An arginine on a helix of the target, a VOC domain-containing protein, meets both chains of this antibody Fv. Beside it run a loop bearing two glutamates and a stretch of nonpolar surface.

Target sequence: MNIARLDHLVLTVTDIQRSCDFYERVLGFGITSFEENRKALTFGNQKINLHEAGKEFEPKAKAPIPGSADLCFIAKEPLDDVVTHLRNLAIPIEEGPVVCTGATSSILSVYIRDPDENLIEISNEIKK

Starting antibody: VH: QITLKESGPTLVKPTQTLTLTCTVSGFSLTRNSIHWIRQPPGKALEWLGVIPLHTPNVYNAAFMSRLTITKDNSKNQVVLTMNNMDPVDTATYYCARADQWILALAYWGQGTLVTVSS VL: DIQMTQSPSSLSASVGDRVTITCKASQDILSFLAWYQQKPGKAPKLLIYDGSYRVTGVPDRFSGSGYGTDFTFTISSLQPEDIATYFCQQNFTGARTFGQGTKLEIK

Backbone model:
């Protein structure tokens, strides 16, 4: 078996609108509605579907808990521009810059938190 | 109010192990990394290491064989251990924290002088 | 580890003079460079971050410039209270290394 890609994941959040506002404002994600009242975050060729805690759509994860995610996003901007952007928005940077292991290369990362305290890593890939 | 304070022995004999404690207040070690820096009298600042949150400790290559940094989040303490002390290791030792938006070391302890002699 | 080469190692100037200190990184560090002032017996004080941004409350006679490997710190009109040692530090990756320092004295 050969899986080509991760098509999407679901993030369970305390407040849909608060999460949409954060990801749009801070990470530049698009916000889309589908299936009447469902929300998704969009970026590049990918999406993250949102469930509200306690009102999850079926089928769902066994334990759909806000704050349970640890996510890494590759930014197109140089990391010092990312830092300036986060500073202008008063988003605390919990750690970084630091070198980490990415999926295809080493990455240079900063770490922040989203509204549900999910850990968000924002990174540039490092060329050898 | 954000404060950092170094404590430990002020005199260590050659070959002994130095243990210094940085006690912090006004912020949480679960959300902030602590750096250690030293300065020999009249000489340059020397960055020693950091205990970060989500990645392994980083040490200055010149000292890494002798350095260990650990922390106890419940006690608000970060501990520097440096083995095999020598008179050239006589220095003022500082702990410091970066600002969350600036990322440079905005908050410093007052420093503690450690003298290494017989 | 990234080497930070700071020059000059010492400098003597008169009140009102323009003072320039340089710092060169052994590799590209983008803008991740800070400048510190240290007075005798005191911990270092952060003045400039990200190569060119002043910390709030730092007088505007202090400035920084540069990107990549070559960075410059300038005091536009030297004041008596500016007697100190100045350090650059890279905050890009690995060990957060300092320059050797520049001791600034008034003639």
């Amino acid at each position: 078996m050969n899986i080509a890609r991760l098509d999407h994941l679901v993030l369970t959040v305390t407040d849909i609108q608060r999460s949409c506002d954060f990801y749009e404002r801070v990470l530049g994600f698009g916000i889309t509605s589908f299936e009447e009242n469902r929300k998704a975050l969009t970026f590049g060729n990918q999406k993250i579907n949102l469930h509200e805690a306690g009102k999850e759509f079926e089928p769902k994860a066994k334990a759909p808990i806000p704050g349970s995610a640890d996510l890494c996003f590759i930014a197109k901007e140089p990391l010092d521009d990312v830092v300036t952007h986060l500073r202008n928005l008063a988003i605390p940077i919990e750690e970084g810059p630091v070198v980490c292991t990415g999926a295809t290369s080493s990455i240079l990362s900063v770490y922040i938190r989203d509204p549900d305290e999910n850990l968000i890593e924002i990174s540039n890939e490092i060329k050898k | 109010q954000i404060t950092l304070k170094e404590s430990g022995p002020t005199l260590v004999k050659p070959t002994q192990t130095l243990t210094l404690t940085c006690t912090v207040s006004g912020f949480s070690l679960t959300r902030n990394s602590i750096h250690w820096i030293r300065q020999p009298p009249g000489k340059a600042l020397e960055w020693l290491g950091v205990i970060p949150l989500h990645t392994p400790n980083v040490y200055n290559a010149a000292f890494m064989s002798r350095l260990t940094i650990t922390k106890d989040n419940s006690k608000n303490q970060v501990v520097l251990t440096m083995n095999n002390m020598d008179p050239v290791d006589t220095a003022t030792y500082y702990c410091a924290r970066a600002d969350q938006w600036i990322l440079a070391l905005a908050y410093w302890g007052q420093g503690t002088l450690v003298t290494v002699s017989s | 580890d990234i080497q930070m080469t700071q020059s000059p190692s010492s400098l003597s100037a008169s009140v009102g003079d323009r003072v320039t200190i340089t710092c060169k990184a052994s590799q590209d560090i983008l803008s991740f460079l800070a400048w510190y002032q240290q007075k005798p017996g005191k911990a270092p004080k952060l003045l400039i971050y990200d190569g060119s941004y002043r910390v709030t409350g730092v007088p505007d006679r202090f400035s920084g410039s540069g990107y990549g490997t070559d960075f410059t710190f300038t005091i536009s009109s030297l004041q008596p209270e500016d007697i100190a040692t100045y350090f650059c530090q890279q905050n890009f990756t690995g060990a957060r290394t300092f320059g050797q320092g520049t001791k600034l004295e008034i003639k």

All structures and outcomes here are computed predictions, not measurements. Numbering is sequential along each chain; antibody residues are marked heavy or light, and all others are the target's. The baseline is the best design so far.

## Design 1

Problem: Following heavy L53S, how does binding compare with the baseline?

Solution: It is predicted to be comparable, so the baseline stays. In CDR-H2, heavy Leu53 rests against Glu94 and hydrogen-bonds to Glu95 through its backbone. Serine also bonds to Glu95. Heavy His54 shifts from Tyr111 and Leu119 toward Glu94, while heavy Thr55 engages Glu95 more, so gains may offset losses.

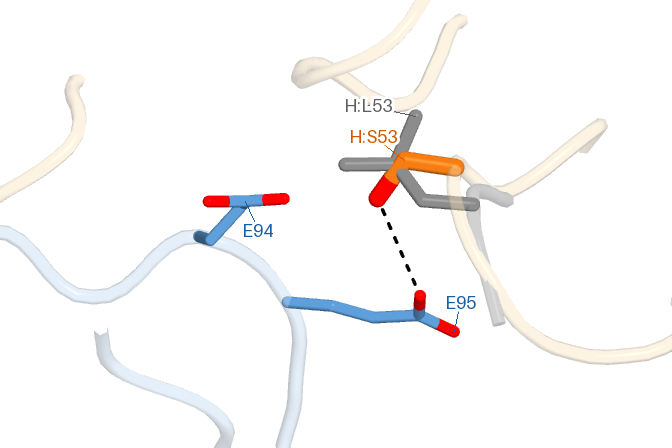
Heavy L53S beside Glu94 and Glu95, with the old side chain gray, the new one orange and target residues blue. In every panel, a dashed line is a polar contact in that particular model; the text counts only contacts that most of the models share.

## Design 2

Problem: Is binding lost with heavy L103Y?

Solution: Yes, predicted binding declines sharply, and the swap is dropped. Heavy Leu103 in CDR-H3 lies against nonpolar Val83 and Ile93. Tyrosine keeps both contacts and reaches Gly96, but its larger, polar-tipped ring probably fits this patch poorly.

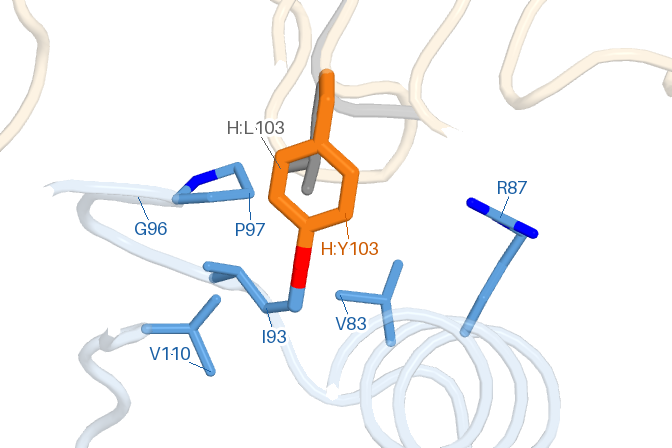
Heavy L103Y among Val83, Ile93 and Gly96.

## Design 3

Problem: Is heavy H54W worth synthesizing for tighter binding?

Solution: No, it is expected to bind worse. Heavy His54 in CDR-H2 hydrogen-bonds to Glu94 and, through its backbone, Glu95. Tryptophan retains the packing against Glu95, Tyr111 and Leu119 but loses those bonds, a likely cost. Heavy Arg31 also stops packing against Glu94.

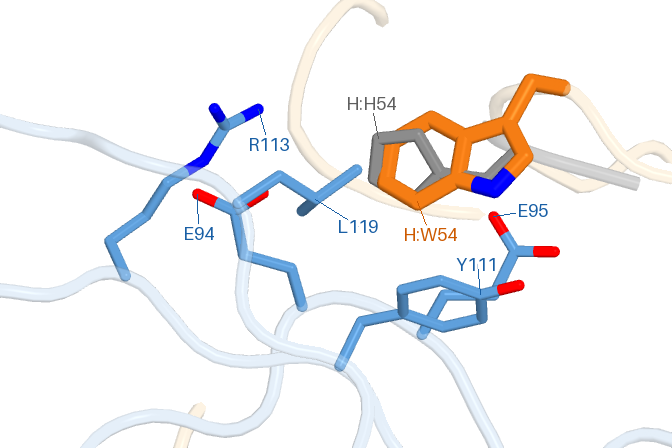
Heavy H54W with Glu94, Glu95, Tyr111 and Leu119.

## Design 4

Problem: Would you keep or drop heavy R31S with light R96G?

Solution: Either way, modelled binding hardly shifts, and the baseline stays. Heavy Arg31 in CDR-H1 forms salt bridges with Glu94 and Glu117, whereas serine only grazes Glu94. Relief from repulsion by Arg113 may compensate. In CDR-L3, glycine loses light Arg96's hydrogen bond to the Pro97 backbone, while light Thr93 gains contact with Val99.

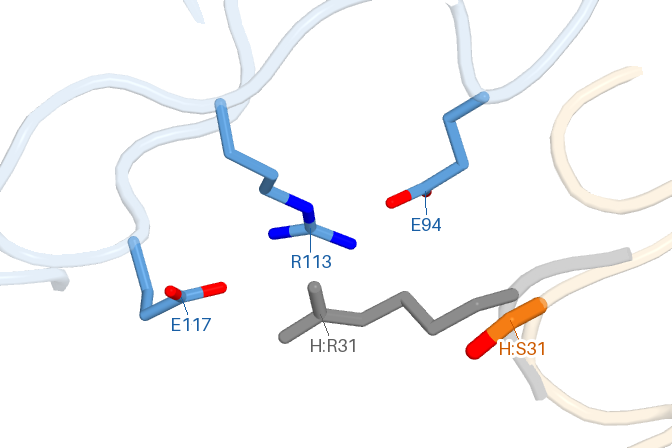
Heavy R31S near Glu94, Arg113 and Glu117.

## Design 5

Problem: What happens on introducing light F32V and light T93W?

Solution: Predicted binding decreases greatly, and both are discarded. Light Phe32 in CDR-L1 covers Leu79, Asp80, Val83 and Pro97, while light Thr93 in CDR-L3 skims Val99 and Leu108. The variant cannot be placed reliably on the target, and this design alone cannot separate the swaps.

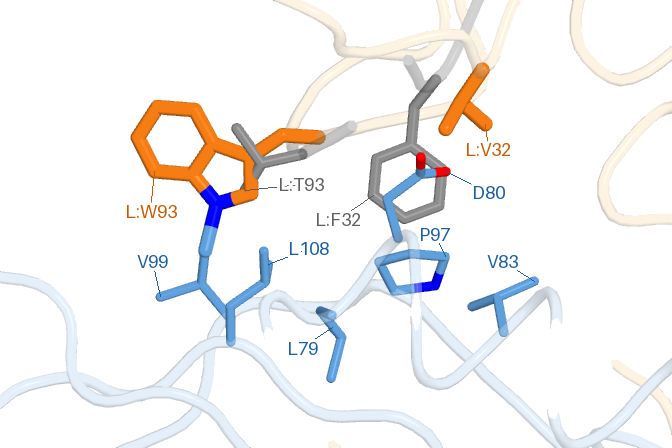
Light F32V and light T93W with Leu79, Val83, Pro97, Val99 and Leu108.

## Design 6

Problem: Is binding lower or higher after light S31G?

Solution: Lower, by prediction, so serine stays. Light Ser31 in CDR-L1 hydrogen-bonds to Asp80 through both backbone and side chain. Glycine has no hydroxyl and scarcely meets Asp80, which suggests that a polar anchor on the helix is lost.

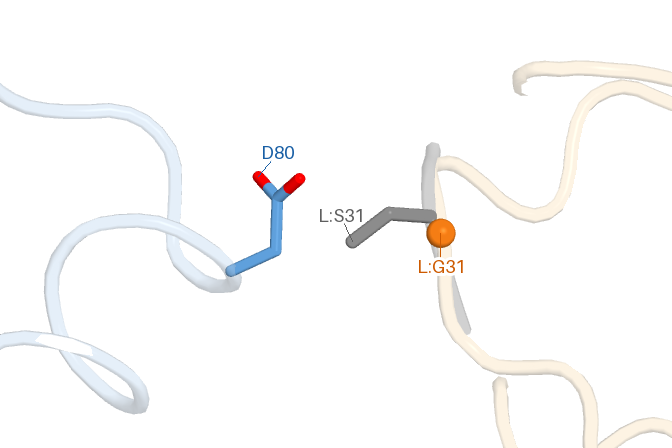
Light S31G beside Asp80.

## Design 7

Problem: How does heavy H54R compare with the baseline?

Solution: It binds worse in the model and is set aside. Arginine forms salt bridges with Glu94 and Glu95 and still contacts Tyr111 and Leu119. However, it approaches positively charged Arg113, and heavy Thr55 loses its hydrogen bond to Glu95. As with tryptophan, a larger residue seems to upset the bonding around histidine.

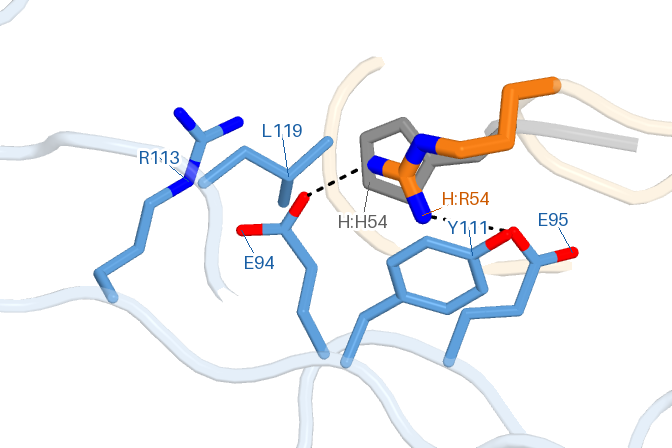
Heavy H54R near Glu94, Glu95 and Arg113.

## Design 8

Problem: Does light F32V alone cost binding?

Solution: Yes, computed binding falls steeply, so phenylalanine stays. Again no reliable placement emerges, and this swap is enough to account for Design 5. Valine is probably too short to replace a ring spanning Leu79, Asp80, Val83 and Pro97.

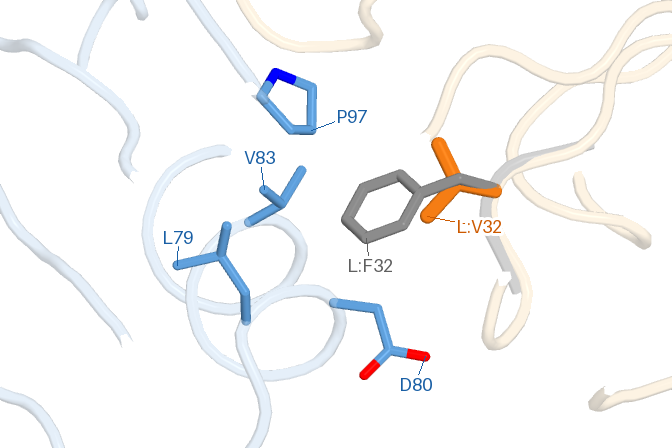
Light F32V laid onto the earlier design's pose, with Leu79, Asp80, Val83 and Pro97.

## Design 9

Problem: If the goal is tighter binding, is heavy P52L worth making?

Solution: Likely yes: predicted binding improves, and this becomes the baseline. Heavy Pro52 in CDR-H2 only brushes Glu95. Leucine settles against both Glu95 and Val98, plausibly burying surface that proline cannot reach.

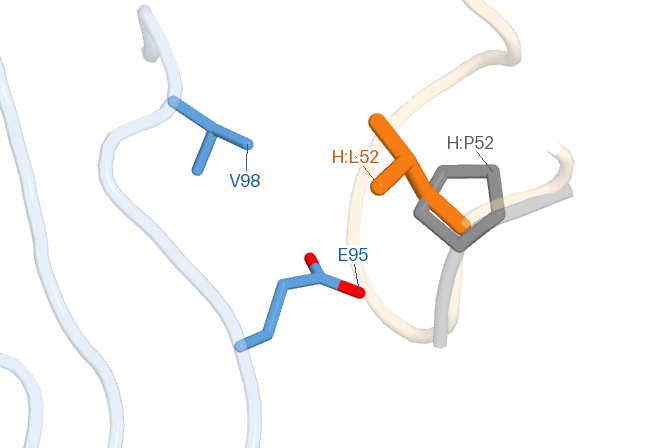
Heavy P52L with Glu95 and Val98.

## Design 10

Problem: Should heavy I102L with light N91Y be kept or dropped?

Solution: Kept: modelled binding improves, and both join the baseline. Heavy Ile102 in CDR-H3 has no consistent target contact, and leucine just grazes Arg87. Light position 91 in CDR-L3 skims Pro97 before and after. Elsewhere, heavy Gln100 gains packing with Ile93 and light Asp50 a hydrogen bond to Thr84. The benefit may be indirect, and neither swap can be credited alone.

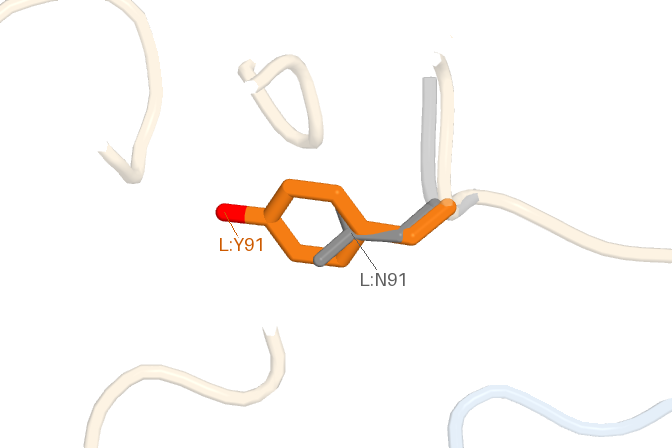
Light N91Y, with no target residue close enough to be drawn.

## Design 11

Problem: What does heavy W101L do to binding?

Solution: Predicted binding increases, making this the baseline. Heavy Trp101 in CDR-H3 contacts Arg87, Ala90 and Pro92, and its backbone hydrogen-bonds to Arg87. The smaller leucine retains only the packing with Arg87 and Ala90, so the contacts do not explain the gain.

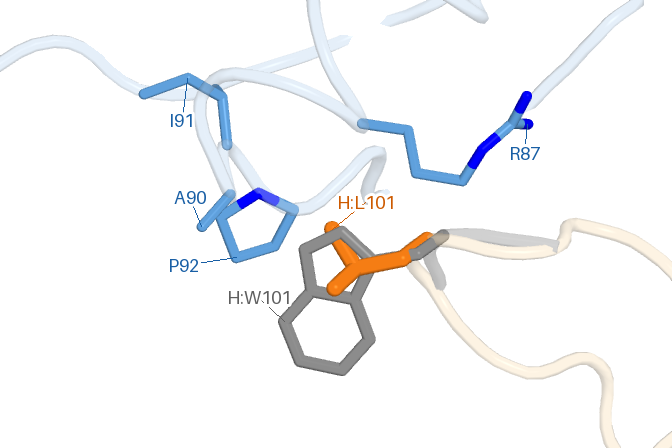
Heavy W101L beside Arg87, Ala90, Ile91 and Pro92.

## Design 12

Problem: Does light R96L lower or raise binding?

Solution: Neither; computed binding is essentially the same, and the baseline stands. The hydrogen bond to the Pro97 backbone disappears, light Thr93 meets Val99, and heavy Leu52 leaves Val98. Together with Design 4, this suggests that the bond is dispensable.

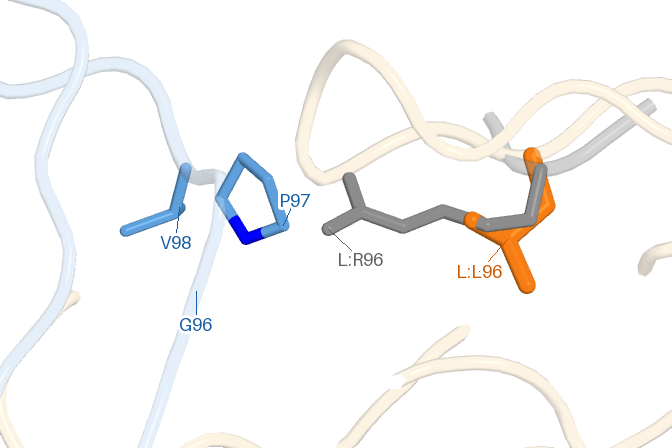
Light R96L near Gly96, Pro97 and Val98.

## Design 13

Problem: Following heavy L52F and heavy L103V, how does the antibody compare?

Solution: It is expected to bind comparably, and neither swap is carried forward. Phenylalanine keeps heavy Leu52's contacts with Glu95 and Val98, and heavy Thr55 also meets Val98. Valine only brushes Val83 and Ile93, where heavy Leu103 packs. The swaps could each be neutral or could cancel.

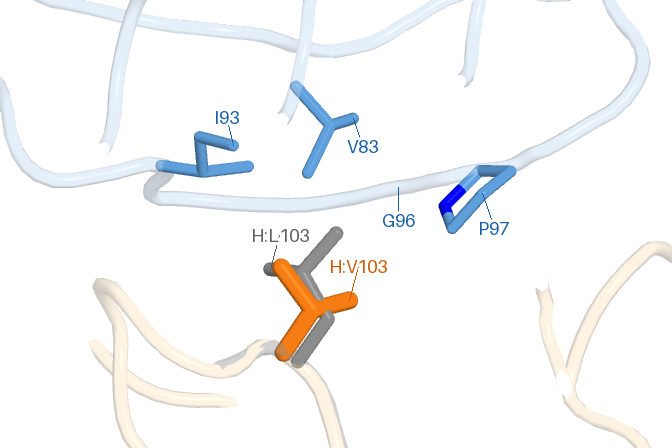
Heavy L103V with Val83, Ile93, Gly96 and Pro97.

## Design 14

Problem: Is binding lost with heavy L103Y on the current baseline?

Solution: Yes, predicted binding declines, so leucine stays. Tyrosine still contacts Val83 and Ile93, adding a hydrogen bond to the Val83 backbone and packing against Arg87. But heavy Leu101 loses its packing with Arg87, and light Ser31 with Asp80. As in Design 2, the ring may be too bulky.

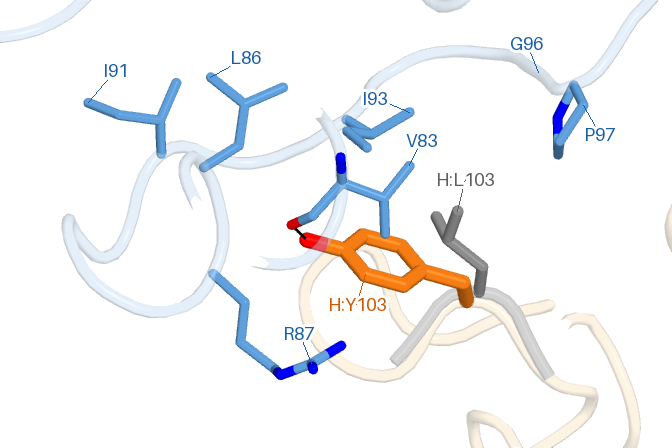
Heavy L103Y among Val83, Arg87 and Ile93.

## Design 15

Problem: Is light L30Y worth synthesizing for tighter binding?

Solution: Probably not; modelled binding looks unchanged, and the baseline remains. Leucine and tyrosine both rest against Asp80 at this CDR-L1 position, and the ring finds no new partner.

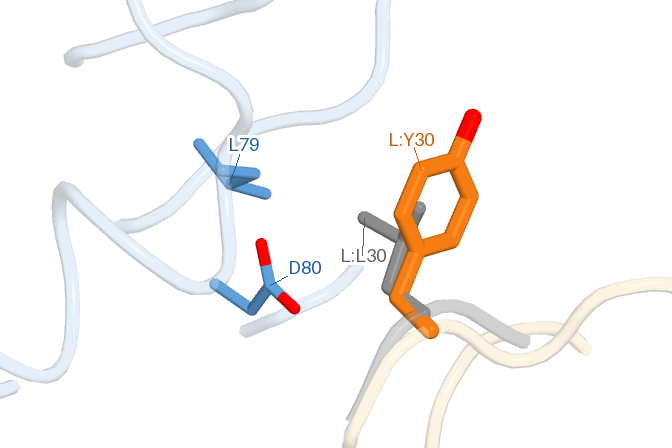
Light L30Y beside Leu79 and Asp80.

## What the target wants

The best design overall is Design 11, carrying heavy P52L, W101L and I102L with light N91Y. It is predicted to bind far better than the start, with a confidently modelled interface.

Final sequence: VH: QITLKESGPTLVKPTQTLTLTCTVSGFSLTRNSIHWIRQPPGKALEWLGVILLHTPNVYNAAFMSRLTITKDNSKNQVVLTMNNMDPVDTATYYCARADQLLLALAYWGQGTLVTVSS VL: DIQMTQSPSSLSASVGDRVTITCKASQDILSFLAWYQQKPGKAPKLLIYDGSYRVTGVPDRFSGSGYGTDFTFTISSLQPEDIATYFCQQYFTGARTFGQGTKLEIK

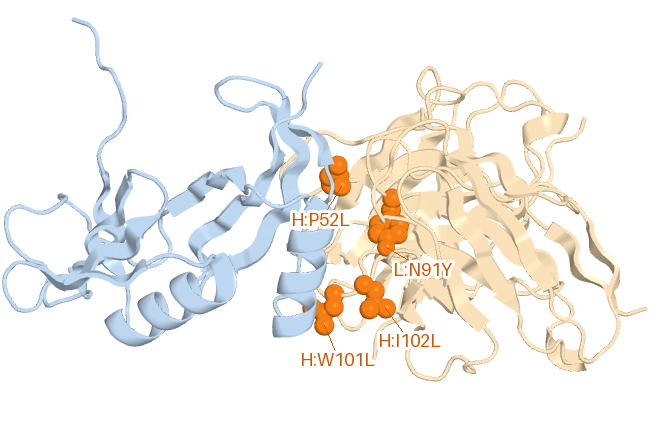
The final complex, with the target pale blue, the antibody pale orange and side chains that differ from the start as orange spheres.

On the nonpolar surface around Val83, the predictions favor phenylalanine at light 32 and a medium aliphatic residue such as leucine at heavy 103. They also favor a hydrophobic side chain reaching Val98 from heavy 52, leucine over tryptophan at heavy 101, and heavy Leu102 paired with light Tyr91.

At the acidic residues, they favor compact hydrogen bonders: light Ser31 for Asp80, and heavy His54 for Glu94 and Glu95. Light Asp50's salt bridge to Arg87 and heavy Gln100's backbone bond with Ile93 persist, though neither position is varied.

Heavy 31 and 53 and light 30 and 96 tolerate the swaps tried. The predictions argue against shrinking light Phe32 or light Ser31, enlarging heavy His54, or placing tyrosine at heavy 103.